Antibody mutations against a glycogen-binding domain protein

The target was an AMP-activated protein kinase glycogen-binding domain-containing protein from Planctomycetota, or possibly one domain of it: MAMKIEEISEPIRVLADCTGGKVTPVRFRWGPRTYVIDAVNGQWTDRSGDTYALHYSVQVGDETYYIHFAAGDVQWWLDRVVLEG

The starting binder was an antibody Fv: VH: QVQLVESGGGVVRPGRSLRLSCAASGFTFSDYSMNWVRQAPGKGLEWVAYISSDGSEKYYRDSVKGRFTISRDDSKNTLYLQMNSLRTEDTAVYYCARGVVFFTPDGDWAVKLNVWGLGTTVTVSS VL: DIVMTQSPLSLSVTPGEPASISCRSSQSVETKDDFNFLDWYLQKPGHSPQLLIYLNSLRASGVPDRFSGSGSGTEYTLKISRVEAEDVGVYYCMQSFPIPFTFGQGTKLEIK

Antibody residues are marked HC (heavy chain) or LC (light chain) and numbered sequentially along each chain. The site on the target consisted mostly of strands, where Arg13, Arg27 and Arg29 accompanied a hydrophobic patch around Leu15. CDR-H3 formed backbone hydrogen bonds with target Ala16 and Cys18, while CDR-H1 met the loop at target Thr19 and Gly20. CDR-L1 supplied aromatic and acidic side chains, with CDR-L2 alongside.

Every structure and outcome described here was computed, and none was measured in a laboratory. Each candidate was built on the running best, initially the starting Fv, and compared with it.

The first candidate, LC Lys32→Asp, was predicted to bind much more weakly. This CDR-L1 lysine had sat near the like-charged target Arg13, with a backbone hydrogen bond to target Arg29. Reversing the charge might seem helpful, but it put a third consecutive acid beside LC Asp33 and Asp34, which may have unsettled the loop. The mutant could not be placed reliably on the target, so that explanation remained an inference.

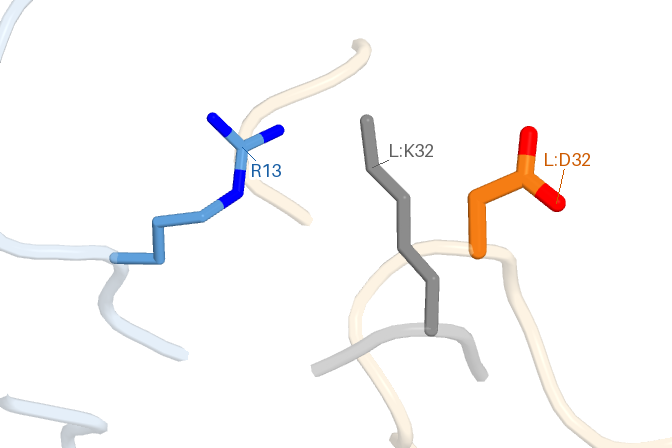
LC Lys32→Asp beside target Arg13, with the old side chain in gray, the new one in orange and the target in blue. These views use one predicted model apiece and draw its polar contacts as dashes; the text follows the consensus of the predictions, so the two can differ.

HC Thr104→Met lowered predicted affinity sharply. The threonine, in CDR-H3, had only grazed target Val14 and Leu15, so its contacts did not explain so large a loss, and the mutant complex was too uncertain to inspect. A short, branched side chain may have helped hold this stretch extended against the target strand.

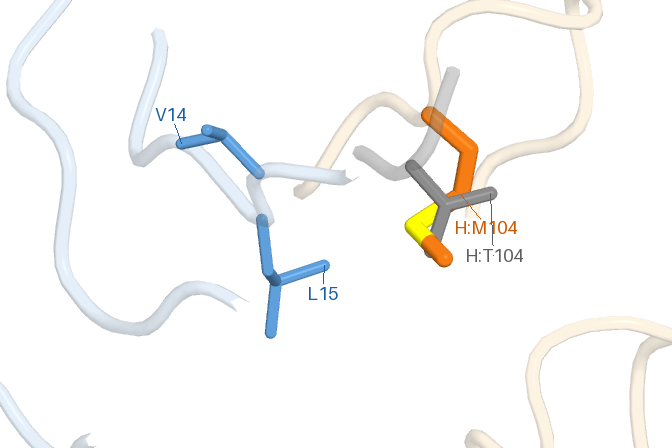
HC Thr104→Met with target Val14 and Leu15.

The calculation strongly disfavored LC Phe35→Tyr. This CDR-L1 ring had nestled among target Val14, Leu15, Arg27, Phe28 and Thr34. Tyrosine adds just a hydroxyl, but an enclosed hydroxyl needs both room and a hydrogen-bond partner. It may have found neither, although no dependable structure emerged to show this.

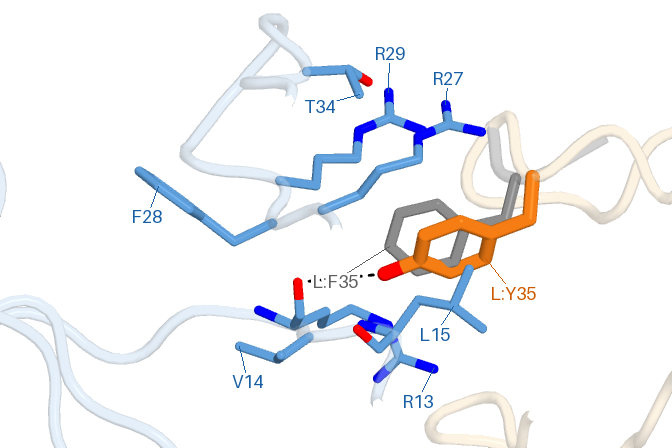
LC Phe35→Tyr among target residues including Val14, Leu15, Arg27, Phe28 and Thr34.

With LC Asp34→Gly, predicted affinity was about the same, and the mutation was not kept. The aspartate's salt bridge to target Arg29 gave way to faint contact with target Arg29 and Thr34, while neighboring LC Asp33 gained a backbone hydrogen bond to that arginine. Glycine's flexibility perhaps let CDR-L1 trade one interaction for another.

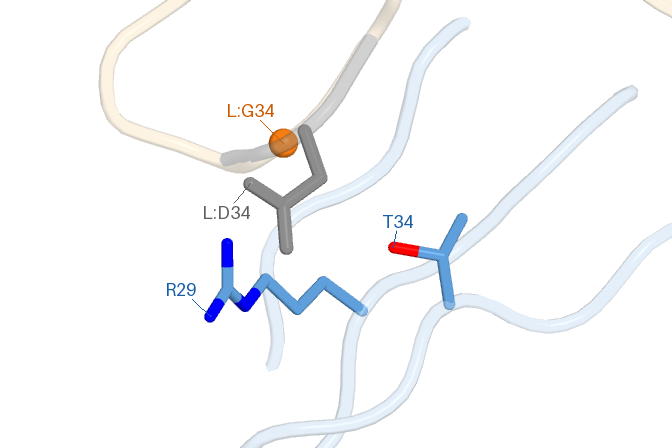
LC Asp34→Gly with target Arg29 and Thr34.

LC Asp33→Tyr was predicted to weaken binding greatly. The aspartate had rested against target Arg13 and formed a salt bridge with it, whereas the tyrosine's position could not be established. Because the mutation both removed a charge and added a large ring, it did not show that the salt bridge was essential. Crowding could have been enough.

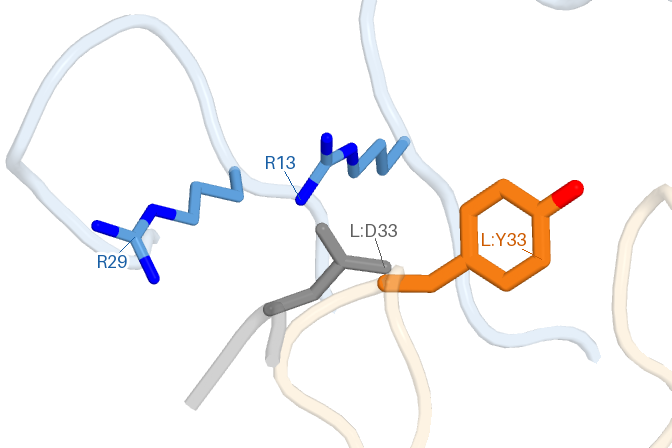
LC Asp33→Tyr with target Arg13 and Arg29.

Predicted affinity for HC Asp106→Glu was far lower. This CDR-H3 aspartate had also formed a salt bridge with target Arg13, and the mutant yielded no trustworthy arrangement. Glutamate keeps the charge but reaches one carbon farther, which suggested that the acid's exact placement mattered here.

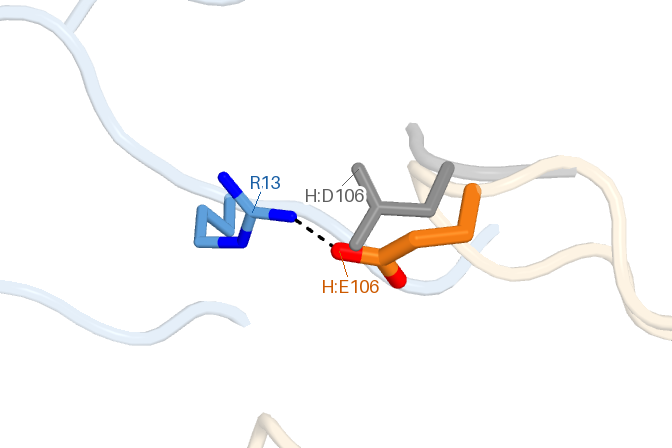
HC Asp106→Glu beside target Arg13.

The next candidate combined HC Asp31→Ile with LC Phe35→Gln and was heavily disfavored by the calculation. HC Asp31 had lain against target Gly20, their backbones hydrogen-bonded, while LC Phe35 had covered the hydrophobic patch. A polar amide would plausibly be a poor substitute for that ring, but the new contacts were uncertain and neither mutation was tried alone.

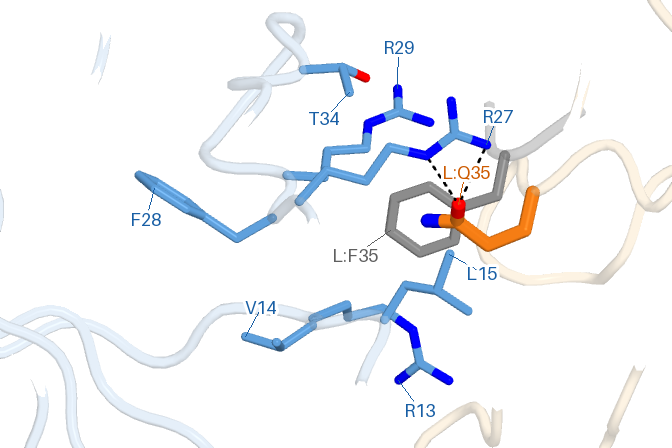
LC Phe35→Gln among target residues including Val14, Leu15 and Phe28.

LC Asn36→Glu was predicted to bind more weakly. The asparagine, in CDR-L1, had made only glancing contact with target Arg27. An acid might have paired with that arginine, but the prediction was too unsure to support such a pairing. The slight original contact did not explain the loss.

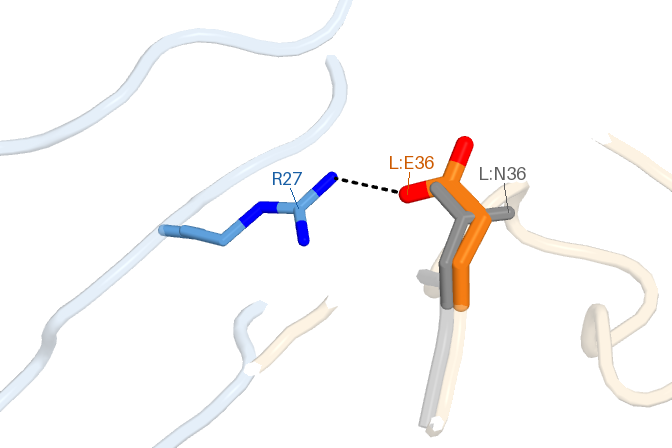
LC Asn36→Glu beside target Arg27.

Together, HC Phe103→Ile and LC Asp33→Gln gave a much lower predicted affinity. HC Phe103 had leaned on target Cys18 and shared a backbone hydrogen bond with target Ala16, and LC Asp33 had paired with target Arg13. With separate parts of the interface altered and no reliable model of the result, the loss could not be assigned to either mutation.

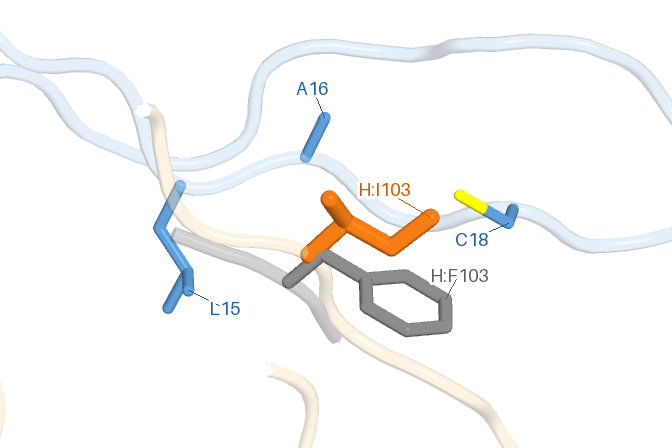
HC Phe103→Ile with target Leu15, Ala16 and Cys18.

LC Asn36→Trp was predicted to weaken binding severely. A small amide that had skimmed target Arg27 became the bulkiest of side chains, and the antibody's placement became uncertain. Taken with the glutamate result, this suggested that the loop accommodated asparagine better than longer residues.

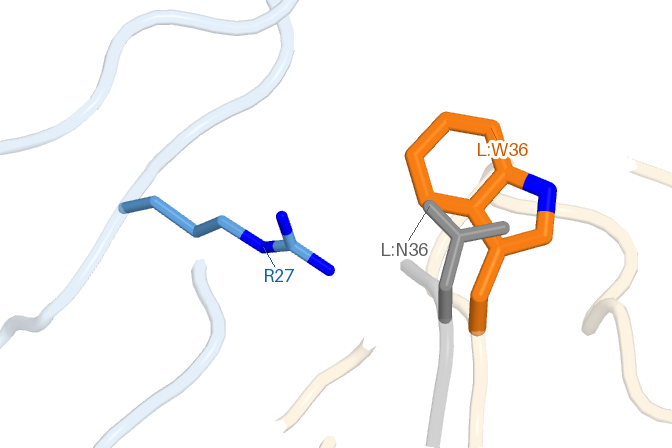
LC Asn36→Trp beside target Arg27.

HC Phe103→Lys was predicted to bind much more tightly, and it replaced the starting Fv as the running best. Like the phenylalanine, the lysine lay against target Cys18 and made the backbone hydrogen bond to target Ala16, so the contacts did not account for the gain. One possibility was that a flexible side chain let the two backbones pair more comfortably than a rigid ring did.

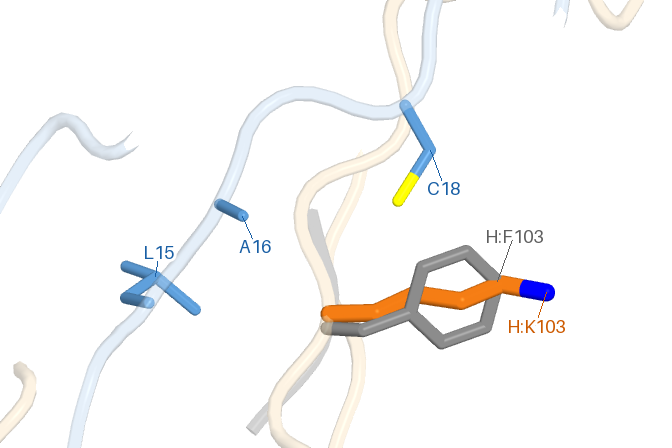
HC Phe103→Lys with target Leu15, Ala16 and Cys18.

On this new background, LC Asn36→Trp lowered predicted affinity and was set aside. This time the tryptophan could be located, lying against target Thr34, whereas the asparagine had only brushed target Arg27. The added contact brought no net benefit, perhaps because fitting the ring strained CDR-L1.

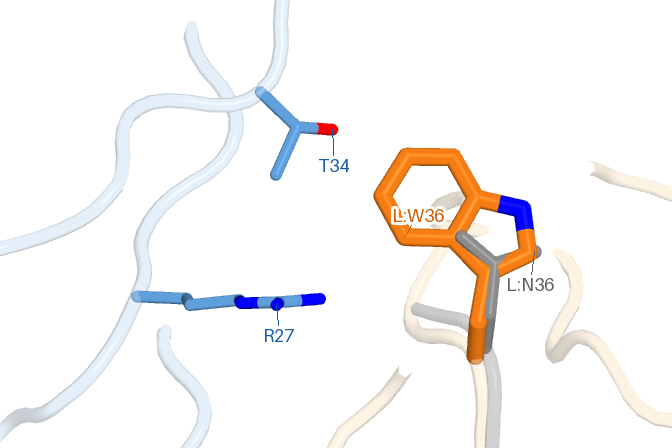
LC Asn36→Trp with target Arg27 and Thr34.

The calculation strongly favored LC Leu58→Ser, which joined HC Lys103 in the running best. By this stage the CDR-L2 leucine had only marginal contact with target Arg27 and Val36. Serine hydrogen-bonded to target Arg27, while LC Leu55 settled against the same arginine and LC Phe35 gained contact with target Arg13. A small polar residue probably suited this charged spot and allowed its neighbors a closer approach.

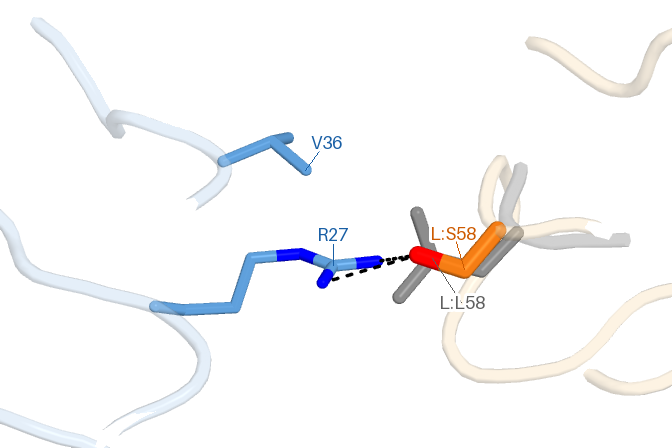
LC Leu58→Ser with target Arg27 and Val36.

Pairing HC Glu57→Lys with HC Lys103→Leu left predicted affinity essentially unchanged, and neither was carried forward. HC position 57, in CDR-H2, had no lasting contact with the target in either form. HC Leu103 preserved the interactions with target Ala16 and Cys18, hinting that lysine's charge was dispensable. Among several nearby shifts, HC Pro105 moved from target Trp76 to target Arg13 and Val14, and HC Thr104 lost contact with target Leu15.

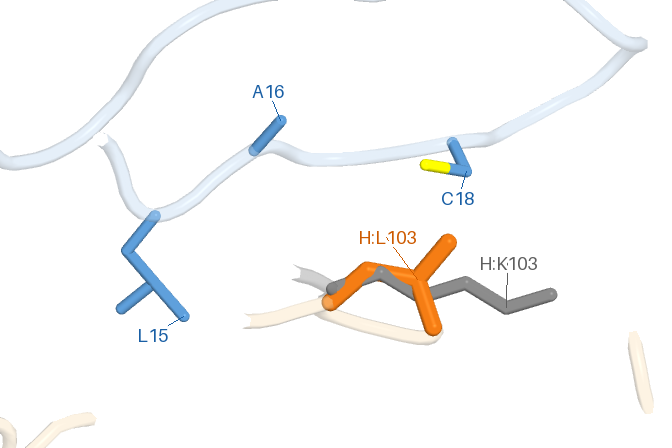
HC Lys103→Leu with target Leu15, Ala16 and Cys18.

HC Pro105→Val with LC Asp34→Gly was predicted to strengthen binding, and both entered the running best. In CDR-H3, valine met target Val74 where proline had met target Trp76. The glycine again gave up the salt bridge to target Arg29, as LC Asp33 gained backbone hydrogen bonds to target Arg29 and Thr34. Better hydrophobic fit, a more adaptable CDR-L1 or both could have contributed. Glycine alone had been neutral, but on a different background, so valine's share remained uncertain.

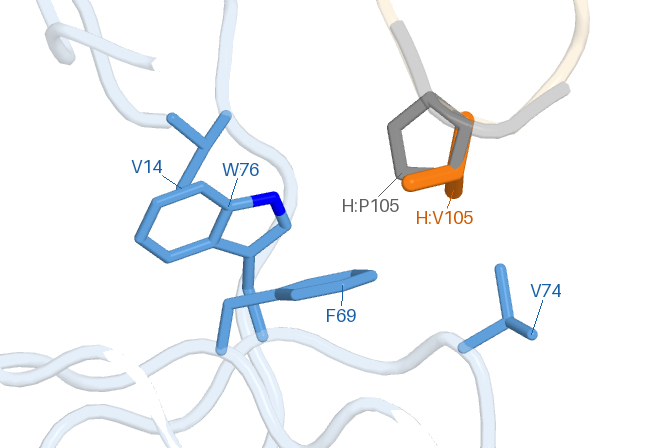
HC Pro105→Val with target Val14, Phe69, Val74 and Trp76.

LC Asp33→Ala was predicted to bind about as tightly, so the running best kept its aspartate. Alanine stayed against target Arg13 and retained the backbone hydrogen bond to target Arg29, but lost the salt bridge and the bond to target Thr34. The charge thus seemed optional in this background, consistent with bulk having been tyrosine's problem.

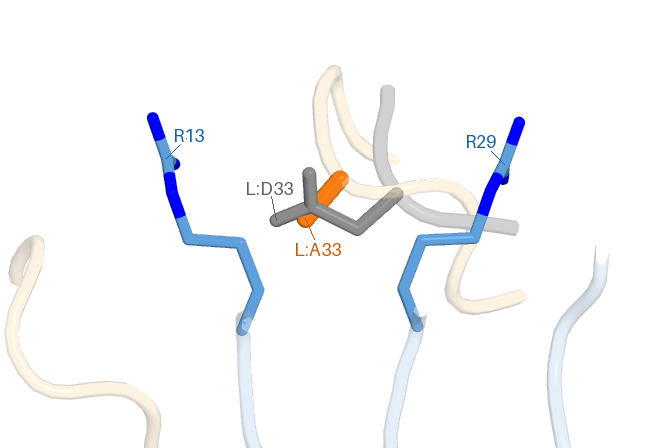
LC Asp33→Ala with target Arg13 and Arg29.

HC Lys103→Met was neither favored nor disfavored by the calculation, and lysine stayed. Methionine maintained the contact with target Cys18 and the backbone bond to target Ala16, although HC Asp31 lost its hydrogen bond to target Gly20. Here too, a flexible neutral side chain appeared to serve as well as a charged one.

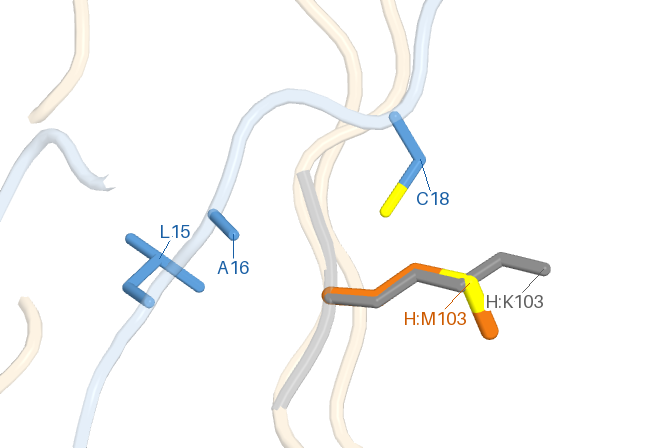
HC Lys103→Met with target Leu15, Ala16 and Cys18.

The best design overall carried HC Phe103→Lys, HC Pro105→Val, LC Asp34→Gly and LC Leu58→Ser. It was predicted to bind far more tightly than the starting Fv, and its interface was modelled with confidence.

Its sequence was: VH: QVQLVESGGGVVRPGRSLRLSCAASGFTFSDYSMNWVRQAPGKGLEWVAYISSDGSEKYYRDSVKGRFTISRDDSKNTLYLQMNSLRTEDTAVYYCARGVVFKTVDGDWAVKLNVWGLGTTVTVSS VL: DIVMTQSPLSLSVTPGEPASISCRSSQSVETKDGFNFLDWYLQKPGHSPQLLIYLNSSRASGVPDRFSGSGSGTEYTLKISRVEAEDVGVYYCMQSFPIPFTFGQGTKLEIK

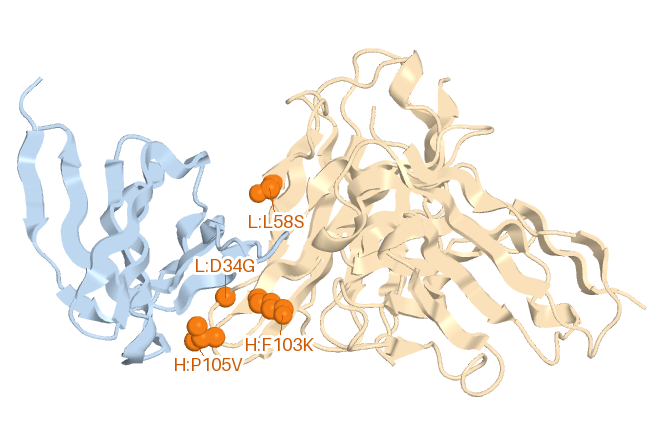
The whole final complex, with the target in pale blue, the antibody in pale orange and the side chains that differ from the start as orange spheres.

Against this target, the predictions favored a CDR-H3 that paired its backbone with target Cys18 and Ala16 through HC Val101 and HC position 103. Lysine, methionine and leucine (the last in a double mutant) fared similarly at HC 103, suggesting that a flexible, nonaromatic side chain mattered more than charge. Around that pairing, HC Phe102 and Thr104 and LC Phe35, Phe37 and Leu55 covered target Leu15, while HC Asp31 and Tyr32 met the adjoining target loop.

Near the arginines, the predictions favored a short acid at HC 106 for target Arg13 and a small hydrogen-bonding residue at LC 58 for target Arg27. Other salt bridges seemed expendable: LC 33 tolerated alanine, and glycine at LC 34 was favored in combination with valine at HC 105. The calculations argued against adding polarity to LC Phe35, placing an acid at LC 32, or introducing larger side chains at LC 33, LC 36, HC 104 or HC 106.